Redesigning a minibinder against a CinA family protein

A tryptophan, the only one in the target sequence, sits on a β-strand in a site built from strands, helices and loops. The target is a CinA family protein from a Bacteroidaceae bacterium, possibly just one domain of it, and the binder has 77 residues. All structures and binding effects here are computed estimates, untested by experiment.

Target: MDKTITNKSVSIIAELIGRGVSIATAESCTGGGVAAALTSVSGSSAVVKGGIVAYATEVKSKVLHVSRETLDTQGVVSEATVLAMAKGAIKVLGSDIVVATSGVTGPTGGTEENPVCTVWIAVVNRKGEAKTLRFRDIDRGRQKNTRNAVLNALKLLDVFLKKHKN

Starting binder: MKENVRAKLADFGGDEEEVLEVFFSIIAKQPVGLQIEIEIDEDGTYVSMRYSEEALEDLRSMLDEEEREYLERLVGQ

In silico complex, binder last:
């Protein structure tokens, strides 16, 4: 596993354990990679509730309760959709925090607004505080682009935790 | 009316990873009506921002001195 991802994951899990705060993931384009990074840390079972890989659009609506209106008007790759995925996972999984990802991996499927290799990331807590990041990469191949999306999700989570300390 | 600005991380000087860390700390404070984005291109990493003037003023009020310096350099693009 990538050393930078491992270091971020260790730091995040230690912080969550120290606070007694639980986390889950709602992932599309990252395919469970954020959850895998977090669960790779010894002791993570104390704080990681689990995750939902909502790869198909139907899973976003039926499992995560992303509204059909949001999916139809904003698309599967949008700030609105990734926020709704995160909020849905808080309700379904009951964690204090959720990290969500949704994006276009390519080589096709991009739009002018969301070119290929675009990923939206959200971190939301149970209190309704939320931050998002739109990240666009060059096409490095699916594995490397996925790795960078996971790293950026962990970076956003890290700064979110620092901002909402106690 | 929204504005749109873009800057290359290398143009901020110093260590690009440290510059990126400052922008992540700003992202943690971004209000509704402002979105900071990270773009990696073949020639480097860019930060861009779309914002209303109201959202920019809100963000300015929340930043420390270092964050504000970086934000203002981005806005000046």
């Amino acid at each position: 596993m990538d050393k930078t991802i491992t270091n971020k994951s260790v730091s995040i899990i230690a912080e969550l354990i120290g606070r007694g705060v639980s986390i889950a993931t709602a992932e599309s384009c990252t395919g469970g990679g954020v959850a895998a990074a977090l669960t790779s840390v010894s002791g993570s079972s104390a704080v990681v509730k689990g995750g939902i890989v909502a790869y198909a659009t139907e899973v976003k609506s039926k499992v995560l309760h992303v509204s059909r209106e949001t999916l139809d008007t904003q698309g599967v790759v949008s700030e609105a959709t990734v926020l709704a995925m995160a909020k849905g996972a808080i309700k379904v999984l009951g964690s204090d925090i959720v990290v969500a990802t949704s994006g276009v991996t390519g080589p096709t499927g991009g739009t002018e607004e969301n070119p290929v290799c675009t990923v939206w990331i959200a971190v939301v807590n149970r209190k309704g505080e939320a931050k998002t990041l739109r990240f666009r990469d060059i096409d490095r191949g699916r594995q490397k682009n996925t790795r960078n999306a996971v790293l950026n999700a962990l970076k956003l989570l890290d700064v979110f935790l620092k901002k909402h300390k106690n | 009316m929204k504005e749109n600005v873009r800057a290359k991380l290398a143009d901020f000087g110093g260590d690009e990873e440290e510059v990126l860390e400052v922008f992540f700390s700003i992202i943690a404070k971004q209000p509704v009506g402002l979105q900071i984005e990270i773009e990696i291109d073949e020639d480097g990493t860019y930060v861009s921002m779309r914002y209303s003037e109201e959202a920019l003023e809100d963000l300015r009020s929340m930043l420390d001195e270092e964050e504000r310096e970086y934000l203002e350099r981005l806005v000046g693009q």

The binder's second strand pairs with the target strand around Arg134 and Arg136, while its first helix lies against target Leu133, Lys155, Leu156 and Val159. Mutations are always in the binder, and each mutant is compared with the parent sequence, meaning the best design so far.

1. Glu37 to Asp shortens a second-strand residue that forms a salt bridge with target Arg134. Its predicted effect is to improve binding, and this becomes the parent sequence. Asp keeps the bridge, while binder Arg50 pairs with target Glu113 but also approaches Arg134. The shorter side chain may hold the charge pair with less flexibility.

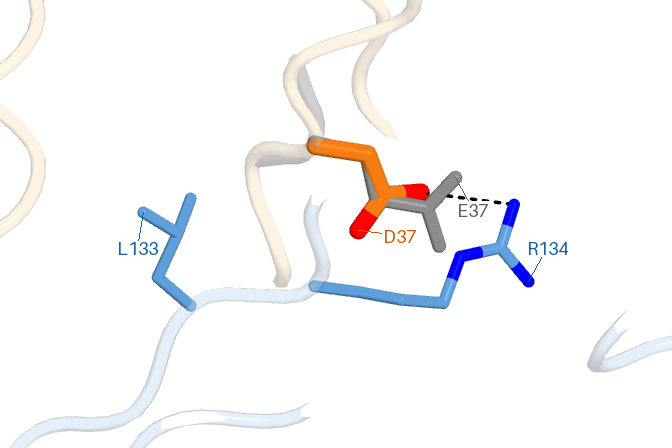
Glu37 to Asp beside target Leu133 and Arg134, with the old side chain gray, the new one orange and target residues blue. Throughout, dashed lines are the polar contacts of just the one model drawn; only those that persist from model to model count as bonds in the text.

2. Ile40 to Glu changes a strand residue that touches target Phe135 and Asp137 and shares backbone hydrogen bonds with Arg136. This likely makes a looser binder in the model, so Ile stays. Glu keeps those contacts and pairs with target Arg140, but an acid beside Asp137 and an aromatic ring probably costs more than that returns.

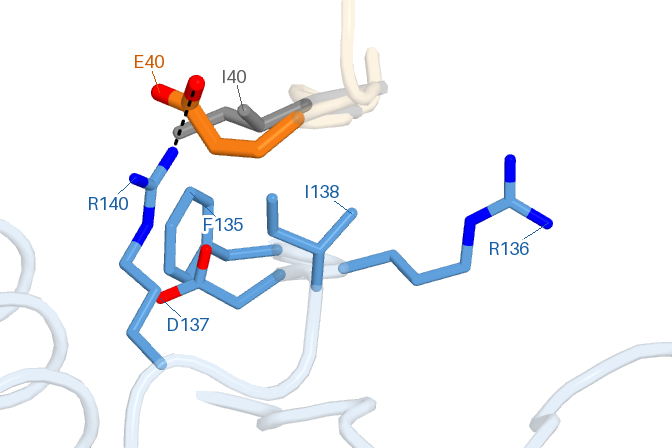
Ile40 to Glu near target Phe135, Asp137 and Arg140.

3. Lys29 to Leu, on the first helix against target Lys163, comes with Ile40 to Val, beside Phe135 and Asp137. The pair seems favorable to predicted binding and is carried forward. Both keep their contacts, binder Ala28 gains a backbone hydrogen bond to target His164, and the Arg50 bridge disappears. Removing a positive charge near Lys163 may help, but neither mutation is tested alone.

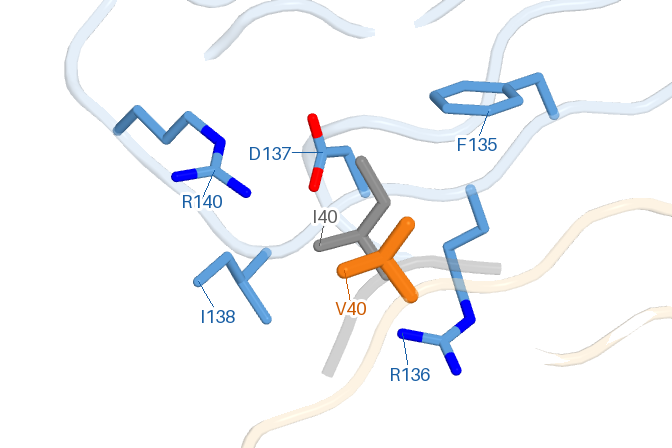
Ile40 to Val near target Phe135, Asp137 and Ile138.

4. Phe24 to Arg replaces a first-helix ring nestled among target Leu133, Lys155, Leu156 and Val159. What this does to modeled binding is reduce it sharply, so it is dropped. The binder shifts to another pose, where Arg24 has no lasting target contact. Presumably a positive charge is unwelcome on a greasy patch bordered by lysine.

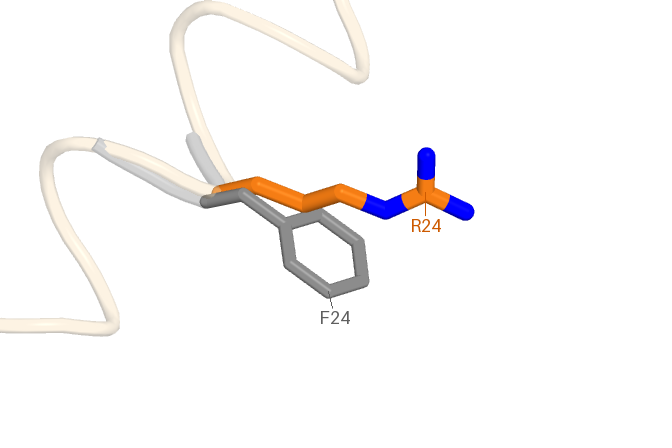
Phe24 to Arg, with the old binder laid onto the new pose and no target residue close enough to draw.

5. Ser25 to Val and Glu42 to Phe alter a helix residue grazing target Val159 and Lys163 and a loop residue grazing Ile138. Together they are predicted to make a far looser binder and are discarded. The model cannot place this mutant reliably, and such light contacts do not explain why.

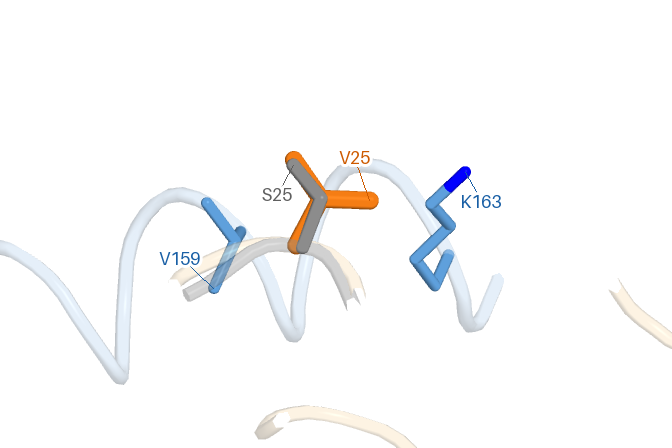
Ser25 to Val, laid onto the earlier pose, near target Val159 and Lys163.

6. Glu67 to Arg reverses the charge of a third-helix residue paired with target Lys163. It seems inconsequential for computed binding, and the parent sequence stands. Two positive charges are now neighbors and the Ala28 bond to His164 is lost, so both original interactions probably contribute little.

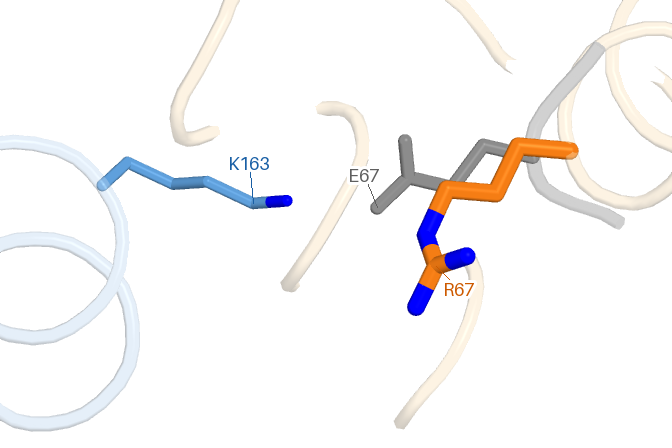
Glu67 to Arg beside target Lys163.

7. Ile38 to Ala trims a strand side chain resting on target Leu133 and Phe135. The expected effect on binding is essentially nothing, and Ile is retained. Ala loses Leu133 but keeps Phe135 and the backbone bonds to Arg134 and Arg136. Binder Leu20 and Phe24 now reach Phe135, which may compensate.

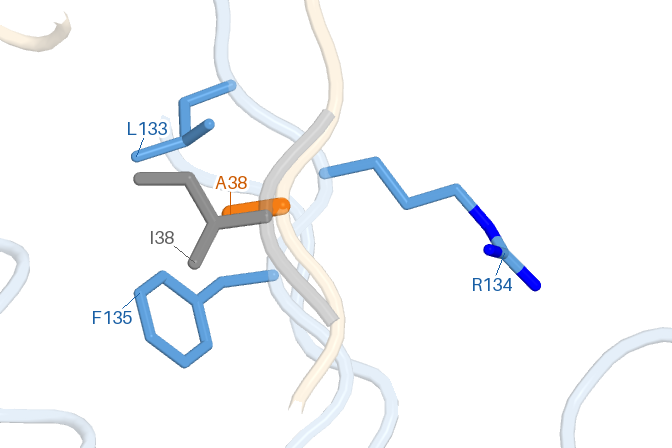
Ile38 to Ala near target Leu133, Arg134 and Phe135.

8. Gln35 to Lys changes a strand residue that lies against target Trp120 and hydrogen bonds to Thr132. The model suggests a tighter binder, which becomes the parent sequence. Lys lies along both residues and keeps the bond to the Thr132 backbone, while binder Phe24 adds contacts with target Phe135 and Asn152. Lysine's long carbon chain may suit the indole, with target Glu79 offering an opposite charge nearby.

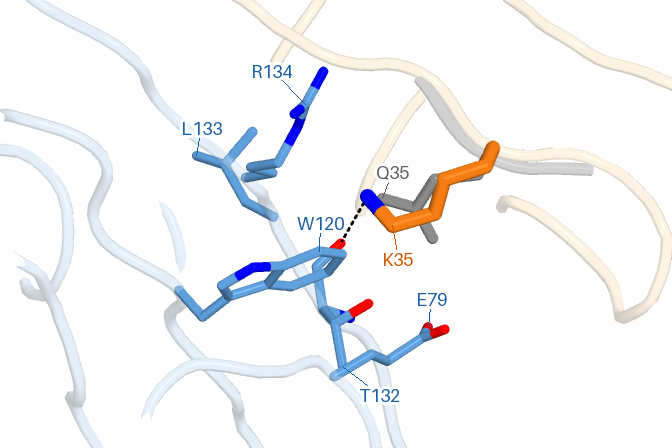
Gln35 to Lys among target Glu79, Trp120 and Thr132.

9. Phe24 to Gln swaps the ring, now touching target Leu133, Phe135, Asn152, Lys155, Leu156 and Val159, for a neutral amide. It appears strongly unfavorable to predicted binding and is rejected. No dependable complex emerges, suggesting that the patch needs nonpolar bulk and that avoiding a charge is not enough.

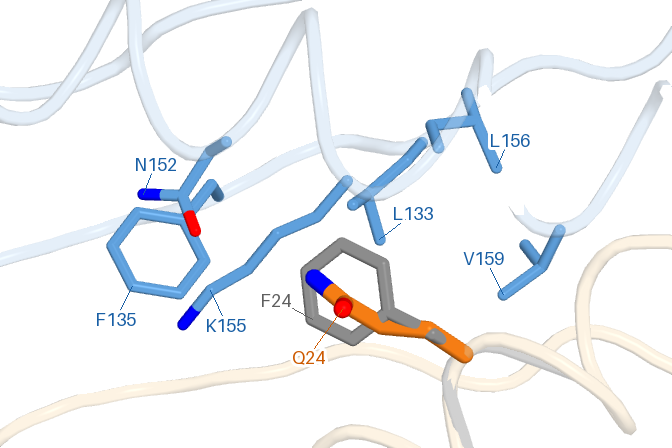
Phe24 to Gln near target Leu133, Phe135, Leu156 and Val159.

10. Asp37 to Gln neutralizes the partner of target Arg134. This does essentially nothing to modeled binding, so Asp remains. Gln hydrogen bonds to Arg134, and binder Lys35 trades its Trp120 contact for a salt bridge with target Glu79. A neutral polar partner apparently serves this arginine about as well.

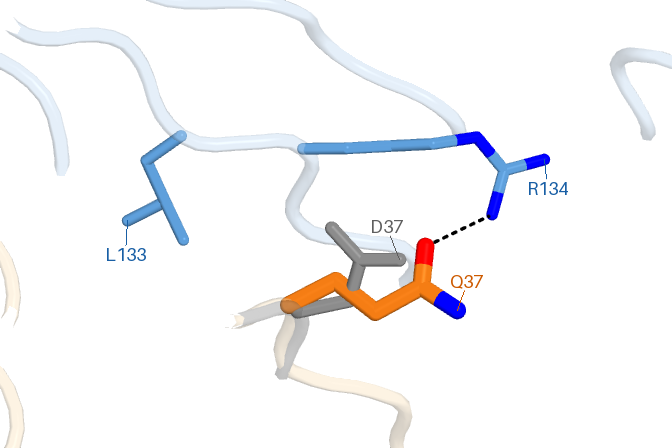
Asp37 to Gln beside target Leu133 and Arg134.

11. Ile27 to Arg replaces a first-helix side chain in contact with target Leu133. The binder is predicted to be much looser, and the mutation is left behind. Its placement becomes uncertain, plausibly because a long charged group intrudes on the hydrophobic contact.

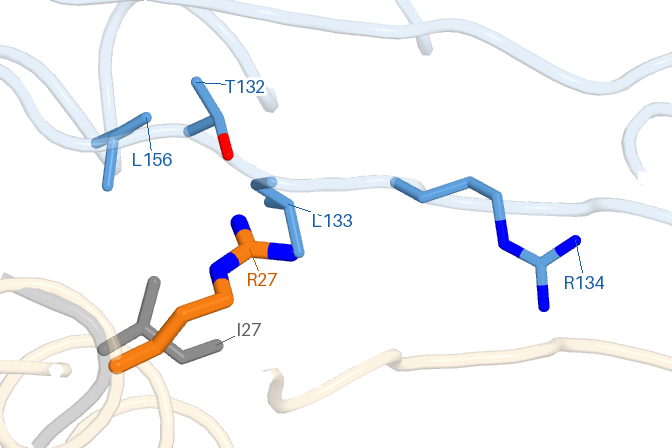
Ile27 to Arg, laid onto the earlier pose, near target Leu133 and Leu156.

12. Ile27 to Lys, Leu29 to Arg and Glu39 to Gln change residues that respectively touch target Leu133, touch Lys163, and pair with Arg134 while contacting Arg136. The set seems highly unfavorable in the model and is not kept. No convincing pose results. A charge at position 27 is suspect given the previous mutant, though all three add net positive charge against a basic surface.

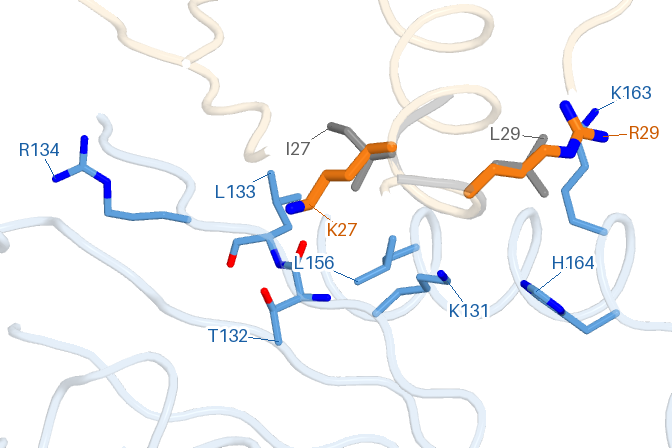
Ile27 to Lys and Leu29 to Arg, laid onto the earlier pose, near target Leu133 and Lys163.

13. Phe24 to Glu and Val40 to Glu put acids where the binder meets the target's Leu156 patch and its Phe135 and Asp137. Predicted binding falls steeply, and both are dropped. The complex cannot be modeled with confidence. Each position has already fared poorly with a polar residue, so both may contribute.

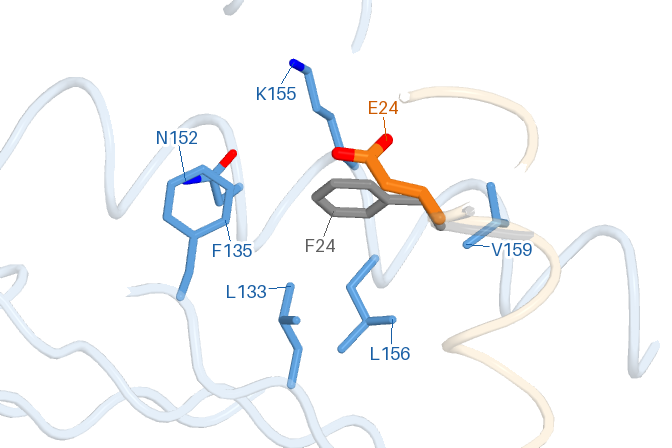
Phe24 to Glu, laid onto the earlier pose, near target Phe135, Lys155 and Leu156.

14. Glu39 to Gln, Val40 to Asp and Glu42 to Phe alter the stretch running past target Arg134, Phe135, Arg136, Asp137 and Ile138. The result is expected to be a far looser binder, leaving the parent sequence unchanged. Gln39 loses the Arg134 bridge, Phe42 meets Ile138, and Asp40 pairs with Arg140 but crowds Asp137 with like charge. Neither Asp40 nor Phe24 touches Phe135, so lost nonpolar contact may be part of the cost.

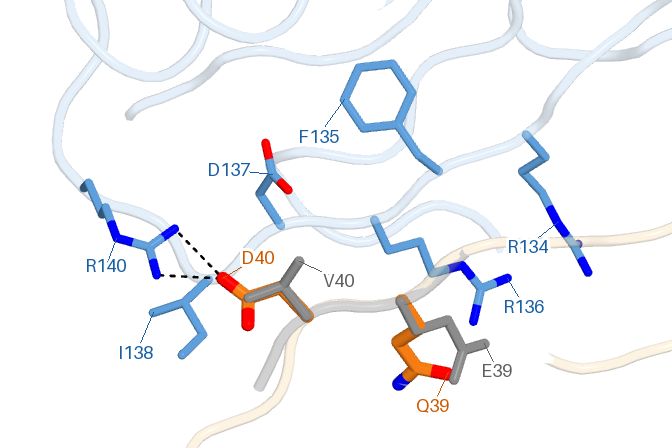
Val40 to Asp and Glu39 to Gln near target Arg134, Arg136, Asp137 and Arg140.

15. Phe12 to Leu changes a loop residue with no stable target contact, Ser25 to Gln one skimming target Val159 and Lys163, and Asp41 to Arg one skimming Ile138. The trio seems favorable to computed binding and becomes the parent sequence. Gln25 settles against Val159 and Lys163, while Leu12 and Arg41 add no contacts. Binder Val40 reaches Ile138, and Glu17 loses its bridge to target Lys155. Gln's longer reach may help, but its share cannot be isolated.

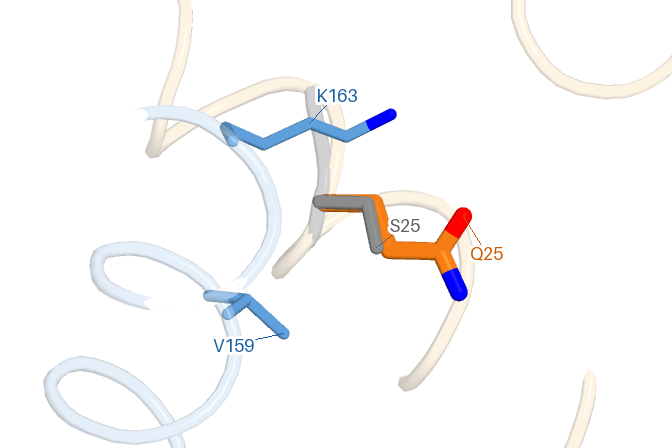
Ser25 to Gln beside target Val159 and Lys163.

16. Glu42 to Leu changes only the loop residue that brushes target Ile138. This greatly reduces predicted binding, so Glu stays. No trustworthy pose is found, which the contacts do not explain. Glu might support the binder's loop or complement the target's positive charge.

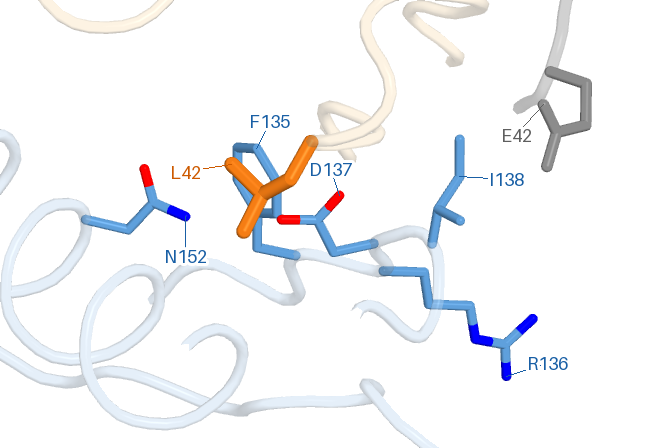
Glu42 to Leu, laid onto the earlier pose, near target Asp137 and Ile138.

17. Phe24 to Val, Leu29 to Gln and Glu42 to Arg change residues at the target's hydrophobic patch, Lys163 and Ile138, respectively. They likely make a much looser binder in the model and are rejected. Again the binder has no well-defined position. Val may be too small for the patch, but losing Glu42 could suffice.

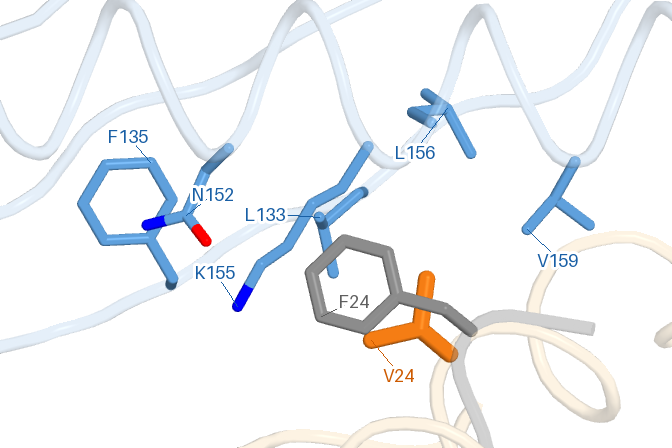
Phe24 to Val near target Leu133, Phe135, Leu156 and Val159.

The best design overall is mutant 15, which carries the mutations from mutants 1, 3 and 8 as well. It is predicted to bind far better than the start, with a confidently modeled interface.

Final binder: MKENVRAKLADLGGDEEEVLEVFFQIIALQPVGLKIDIEVREDGTYVSMRYSEEALEDLRSMLDEEEREYLERLVGQ

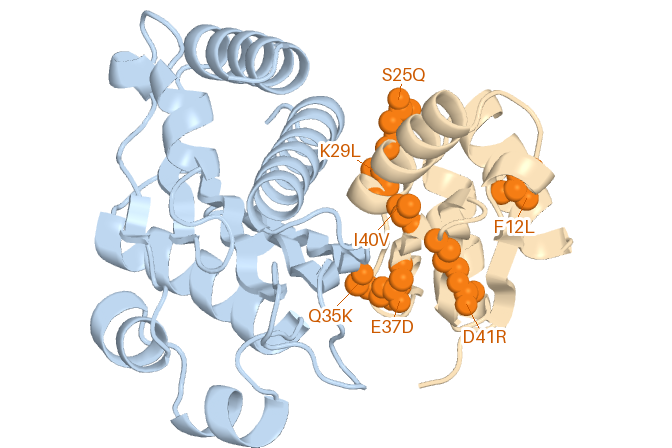
The final complex, with the target pale blue, the binder pale orange and side chains that differ from the start as orange spheres.

The predictions favor a hydrophobic anchor beside a paired strand. Keep Phe at binder position 24, covering target Leu133, Phe135, Leu156 and Val159, and Ile at 27 against Leu133. Preserve the backbone pairing of positions 38 and 40 with target Arg134 and Arg136. Position 38 tolerates Ala, while 40 prefers a nonpolar residue such as Val or Ile.

Around that core, the models favor Lys at 35 near target Trp120 and Asp or Gln at 37 facing Arg134. Gln25 and Leu29 look suitable near Lys163, though each is supported only in combination, and the charge at 67 matters little. Avoid polar or charged residues at 24, positive charges at 27 and acids at 40. Leave Glu42 in place too, since every mutant lacking it is predicted to bind far worse.